Side-chain replacements in a minibinder against Deinococcus HipB

This site on the Deinococcus antitoxin HipB, a helix-turn-helix transcriptional regulator, posed a mixed chemical problem. A binder had to hydrogen-bond with the edge of a β-strand, cover nonpolar side chains and accommodate nearby charges of both signs. Every structure and binding outcome below was predicted by computation, not measured.

Target sequence: MTWSELEQLLREHAKKQPRGFQAALAKKLEVKPPMVAQALAGIKRIPPEWLGPMTELMGLKLVLQPKLDAPIALAEELERR

Starting binder, 91 residues: GEEEEEITLTYKDIVNISIEQARDEHGDEPGLKTAEDFLKNDEAVEFFKKFVKTLIKQIDKNPDSFEGDPDELKKNLKEALKEFEKLAKKQ

The starting binder paired its strand with target K61, V63 and Q65, while its first and third helices met target W3, P48 and L51. Each mutant was built on, and compared with, the current lead, initially this starting design. Replacements always refer to the binder.

Mutant 1. I7L, E20V and T34W together ranked worse. No reliable complex emerged. In the binder's strand, I7 had lain against target L6 and L62, while helical E20 had hydrogen-bonded to target W3 and S4 and formed a salt bridge with R45. Valine could not supply those polar bonds, though any of the replacements might have been responsible.

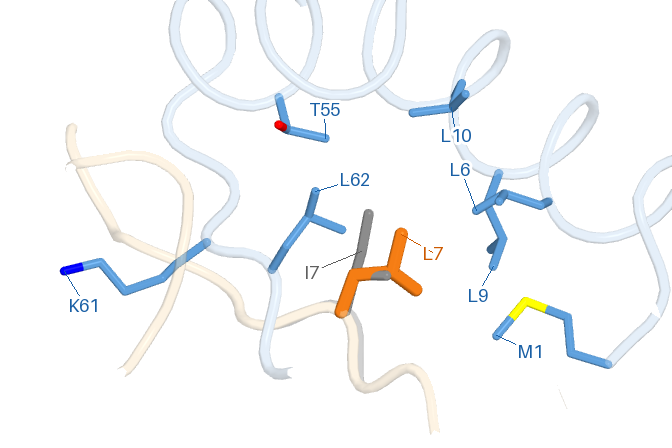
I7L near target L6 and L62, with the old side chain gray, the new one orange and target residues blue. Here and below, any dashes link polar atoms that lie close in one sampled model; some don't hold up in repeat predictions, and the text doesn't count them.

Mutant 2. With Y11A and T54I, the ranking was about unchanged, and neither was kept. Alanine in the first helix still touched target A70. In the third helix, isoleucine reached target P48 and E49, where threonine had only grazed E49, but binder Q21 and F47 lost P48.

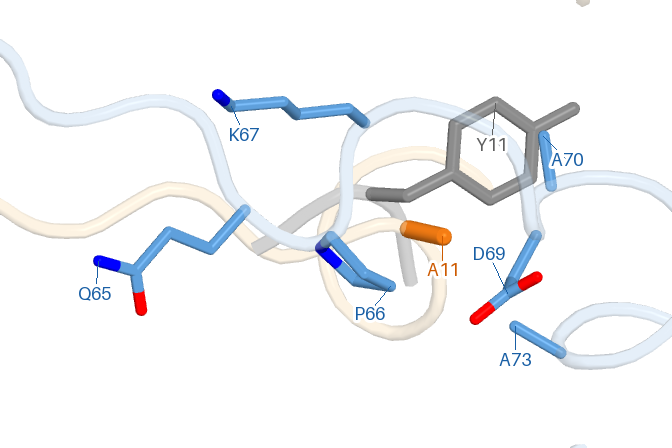
Y11A beside target P66 and A70.

Mutant 3. Pairing I7L with F51H gave a poorer predicted binder, whose placement was uncertain. Binder F51, in the third helix, had covered target P48 and L51. The more polar histidine may have suited that patch badly, but its effect could not be separated from that of I7L.

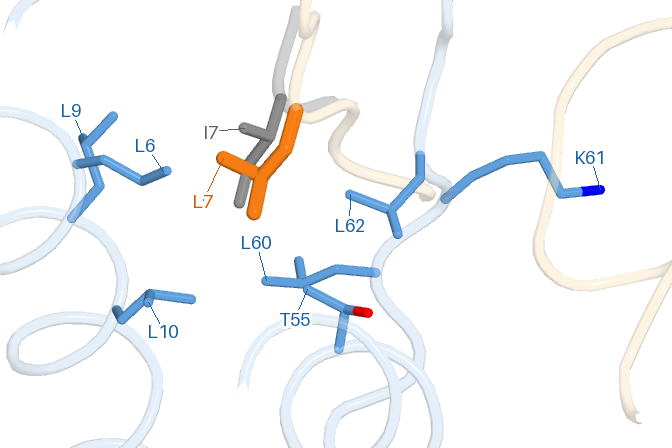
I7L among target L6, L10 and L62.

Mutant 4. D13E with I17L ranked worse and yielded no dependable pose. In the binder's first helix, D13 had hydrogen-bonded to the backbone of target M1, and I17 had rested against target W3 and P48. Both replacements preserved chemical character, so length or shape may have mattered.

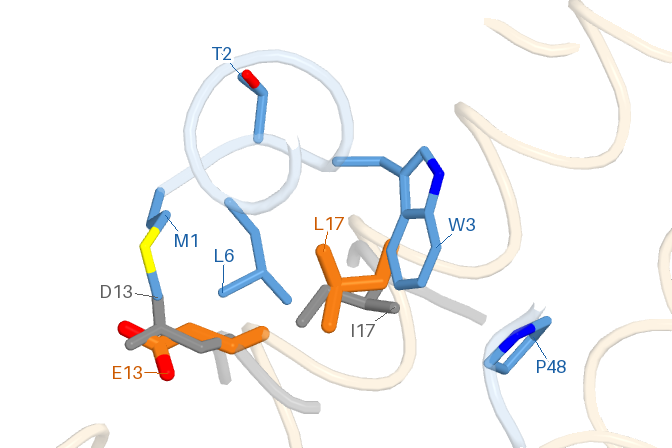
I17L and D13E near target M1, W3 and P48.

Mutant 5. E5N, E36S, T54I and S65L produced a better predicted binder, and all were carried forward. Binder L65, in a loop, kept the backbone bond to target L62 and added contact with E56, while I54 again reached target P48 and E49. Binder N5 exchanged target H13 for L60, and S36 was peripheral. Greater nonpolar coverage plausibly helped, although no replacement was isolated.

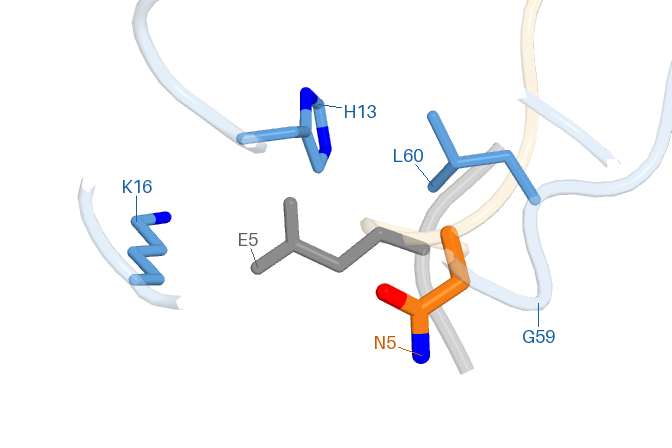
E5N near target H13 and L60.

Mutant 6. The combination of N5E and R23I ranked worse. Glutamate regained its hydrogen bond to target H13, but binder Y11 lost a backbone bond to target Q65. In the first helix, R23 had only brushed target R81, and isoleucine found no stable partner. Restoring the H13 bond was evidently not enough.

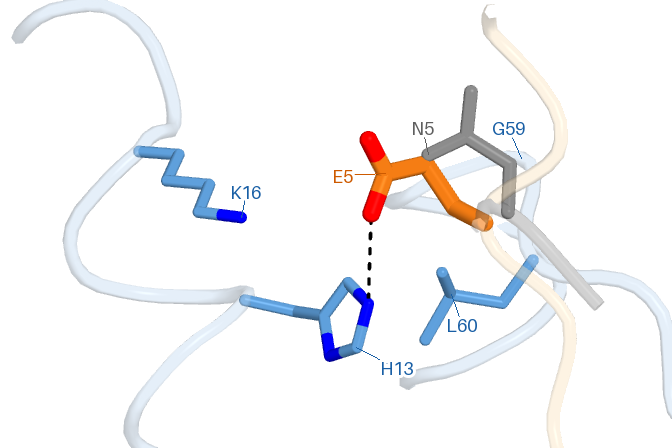
N5E beside target H13 and L60.

Mutant 7. I19Y, Q21E, A35S and L55K ranked far worse, with no trustworthy complex. Binder I19 and A35 had touched target L78, Q21 had been marginal, and L55 in the third helix had met target L64. Placing a charge against that leucine was one likely cost.

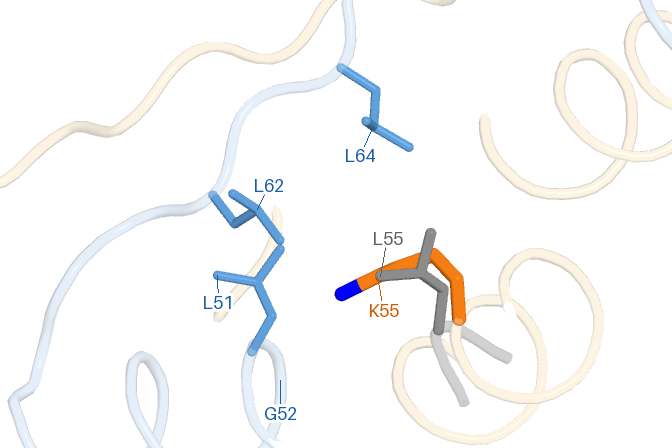
L55K near target L51, L62 and L64.

Mutant 8. A poorer predicted binder resulted from I54V and E67H. The shorter valine lost target P48 and scarcely reached E49, while the loop histidine settled against target V63. This suggested that isoleucine's extra carbon was useful, although the histidine could also have contributed.

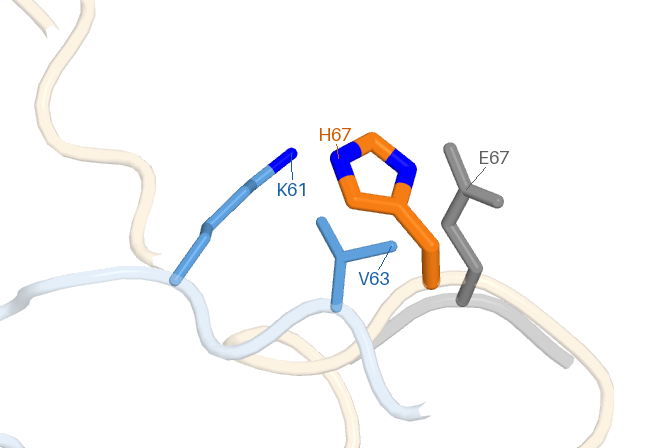
E67H near target K61 and V63, with the old binder superimposed on the new pose.

Mutant 9. F51Y plus L87I ranked worse, and the binding pose became uncertain. Binder F51 had sat among target W3, P48 and L51, and L87 in the last helix had touched target L74. A hydroxyl may have been unwelcome in the nonpolar cluster, or β-branching in the helix.

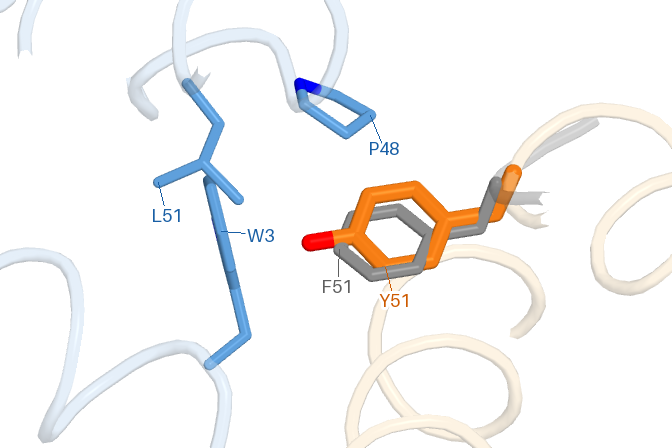
F51Y among target W3, P48 and L51.

Mutant 10. L9I and N62R ranked better, giving a new lead. Binder I9 preserved the backbone bonds to target V63 and Q65 and the contact with L64. In the loop, R62 turned asparagine's hydrogen bond to target E56 into a salt bridge. Charge pairing and isoleucine's preference for strands could both have helped.

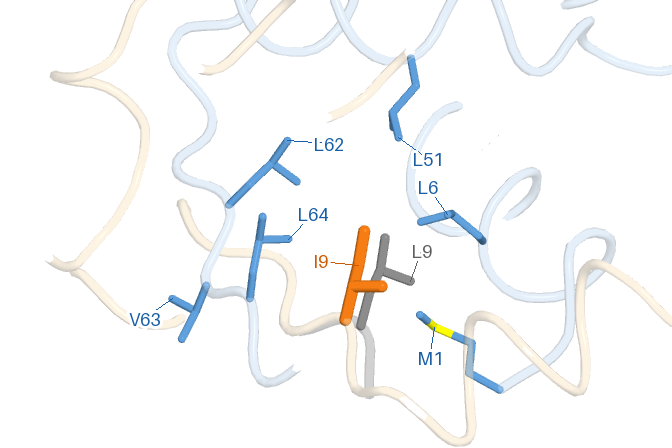
L9I beside target L62, V63 and L64.

Mutant 11. The mutant carrying I19V and D24Q was a poorer predicted binder. Glutamine in the first helix reduced the salt bridge with target R45 to a hydrogen bond, while binder position 19 had no persistent contact before or after. Losing the charge seemed the likelier cause.

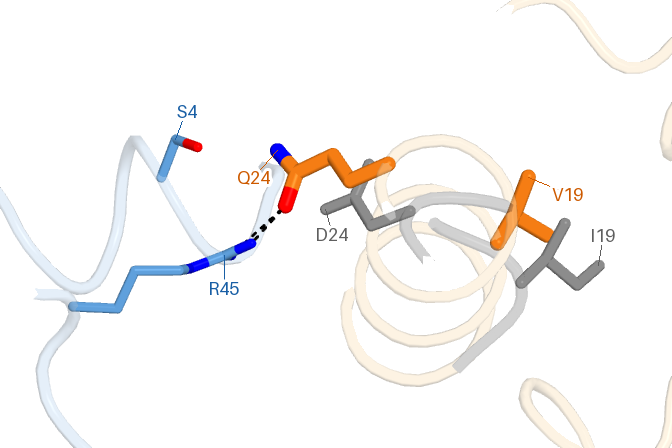
D24Q and I19V with target S4 and R45, the old binder superimposed on the new pose.

Mutant 12. I7L, T10A, R62Y and F66Y together ranked far worse. The model offered no credible pose. Binder T10 had touched target Q65, R62 had paired with target E56, and F66 had covered target L62 and L64. The tyrosines removed a charge and added polarity beside leucines. I7L had again accompanied an uncertain pose, casting suspicion on it without isolating it.

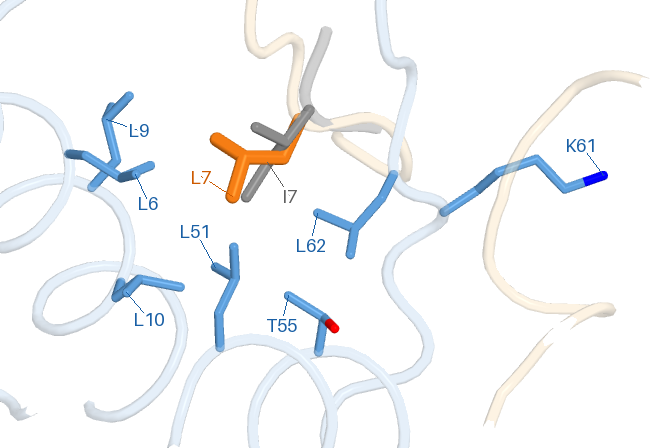
I7L near target L6, L51 and L62.

Mutant 13. Introducing Q21H, K61G and E67K made a poorer predicted binder. Binder K67 kept the backbone bond to target L62 and added contact with V63, while H21 made no lasting contact. Glycine removed the salt bridge from binder K61 to target E56 and may have loosened the third helix, perhaps outweighing relief from repulsion by target K28.

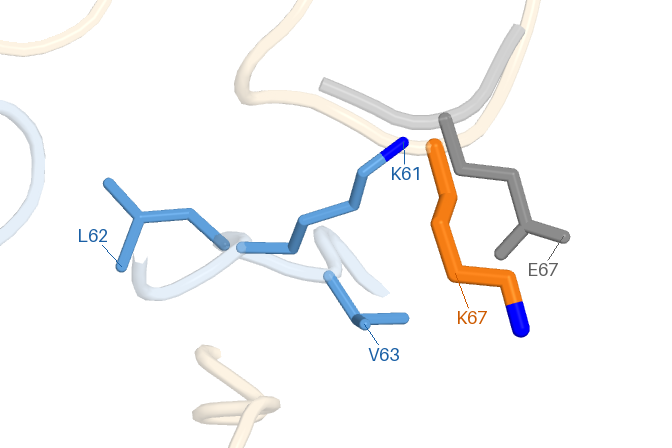
E67K beside target K61, L62 and V63.

Mutant 14. I17M with S36K ranked better and became the current lead. Methionine retained target T2 and W3 and extended to L6, and binder N16 gained a hydrogen bond to target R81. Since binder K36 had no regular partner, the flexible methionine's longer reach was the more plausible explanation.

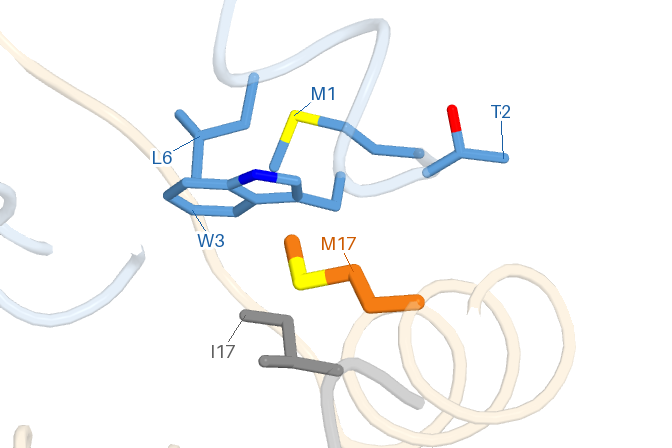
I17M against target T2, W3 and L6.

Mutant 15. I9T, I59V and E83V gave a much poorer predicted binder. Binder T9 kept the strand's backbone bonds and touched target L64, and V83 still met target P71. Binder V59 lost a faint contact with L64, and F66 also lost that leucine. Added polarity and thinner coverage there may have hurt, but these modest shifts did not fully explain the drop.

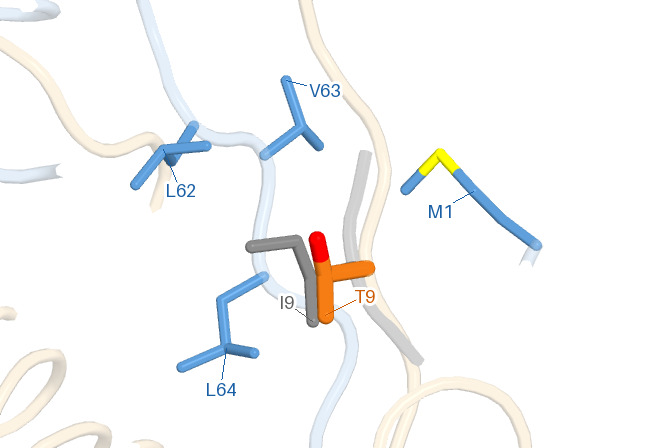
I9T beside target L62, V63 and L64.

Mutant 16. M17F, F51Y, Q58E and E79D ranked worse. Binder F17 added target M1, but Y51 gave up target L6 and L51 while gaining P48. Binder E58 replaced a hydrogen bond to target E56 with like-charge proximity, and D79 made no stable contact. Repulsion and a disturbed nonpolar cluster were both reasonable explanations.

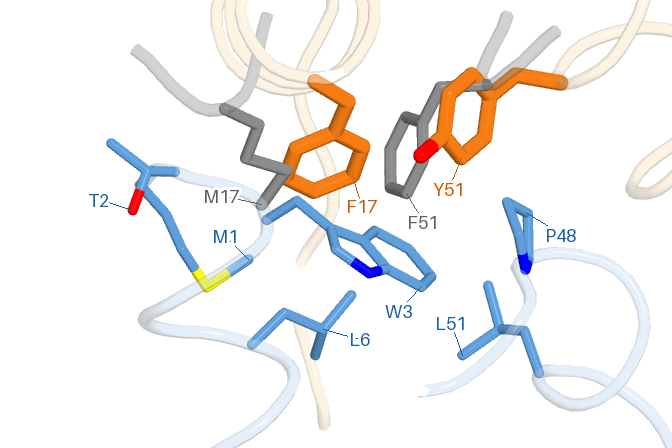
M17F and F51Y around target W3, L6, P48 and L51.

Mutant 17. V15I, E67V and F84I ranked level with the current lead and were not retained. Binder V67 added contact with target K61 and a backbone bond to L62. Binder I15 reached target L78, whereas I84 lost phenylalanine's contact with target L74. Gains and losses may have cancelled.

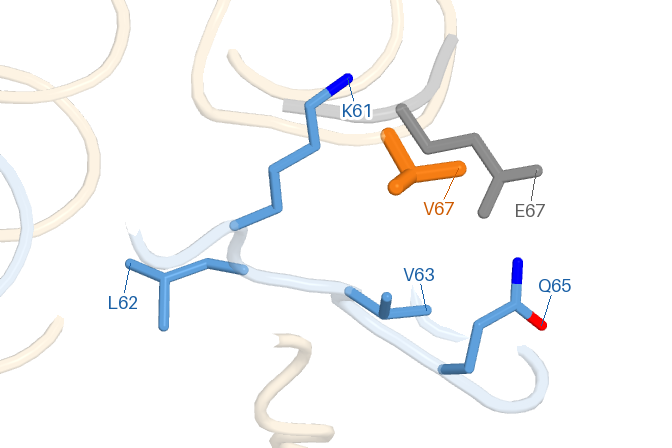
E67V along target K61, L62 and V63.

Mutant 18. E25A, K50R and D64K yielded a better predicted binder, and all were kept. In the third helix, R50 maintained the salt bridge to target E49 and lay against P48. In the loop, K64 hydrogen-bonded through its backbone to target K61, while binder A25 stayed clear of the target. Better coverage of P48 may have contributed.

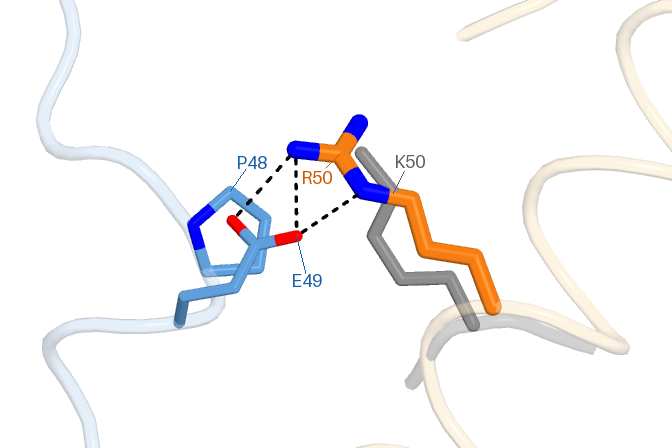
K50R beside target P48 and E49.

Mutant 19. L55R with L87A ranked far worse. Arginine still touched target L64, but alanine lost target P71, and binder Q58 and R62 lost target G52. As in mutant 7, a charge at binder position 55 accompanied a large decline, suggesting a need for a nonpolar residue, though neither mutant tested this alone.

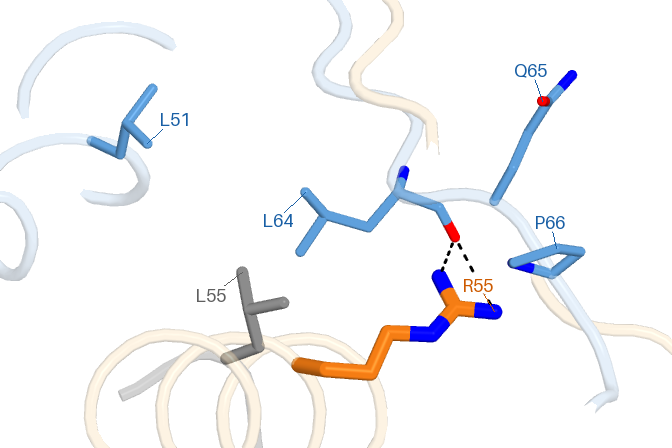
L55R near target L51 and L64.

Mutant 18 was the best design overall. It ranked far better than the start, and its interface was predicted with confidence.

Final binder: GEEENEITITYKDIVNMSIEQARDAHGDEPGLKTAKDFLKNDEAVEFFKRFVKILIKQIDKRPKLFEGDPDELKKNLKEALKEFEKLAKKQ

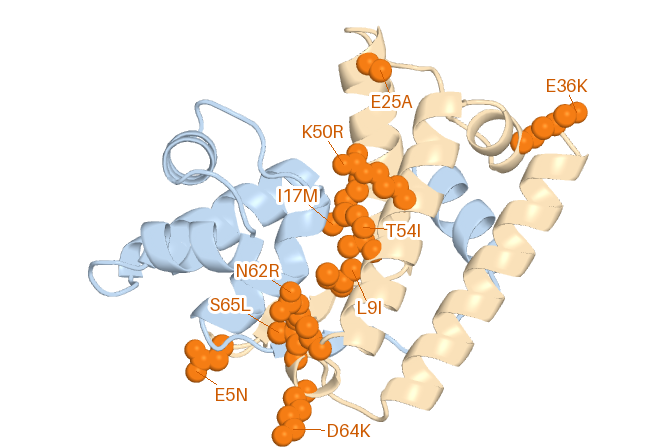
The final complex, with the target pale blue, the binder pale orange and side chains that differ from the start as orange spheres.

Taken together, the predictions favored a binder strand paired with target K61, V63 and Q65, with isoleucine at binder positions 7 and 9. They also favored well-fitted nonpolar side chains: binder M17 against target W3 and L6, F51 against W3, P48 and L51, I54 against P48, and L55, L65 and F66 over target L62 and L64. Around this core, the preferred polar partners were binder E20 for target S4, D24 for R45, R50 for E49 and R62 for E56.

The predictions disfavored charge at binder position 55, polar rings at 51, leucine at 7, threonine at 9, an acid beside target E56 and loss of the acid facing target R45. Because replacements always came in groups, these preferences remained inferences rather than isolated effects.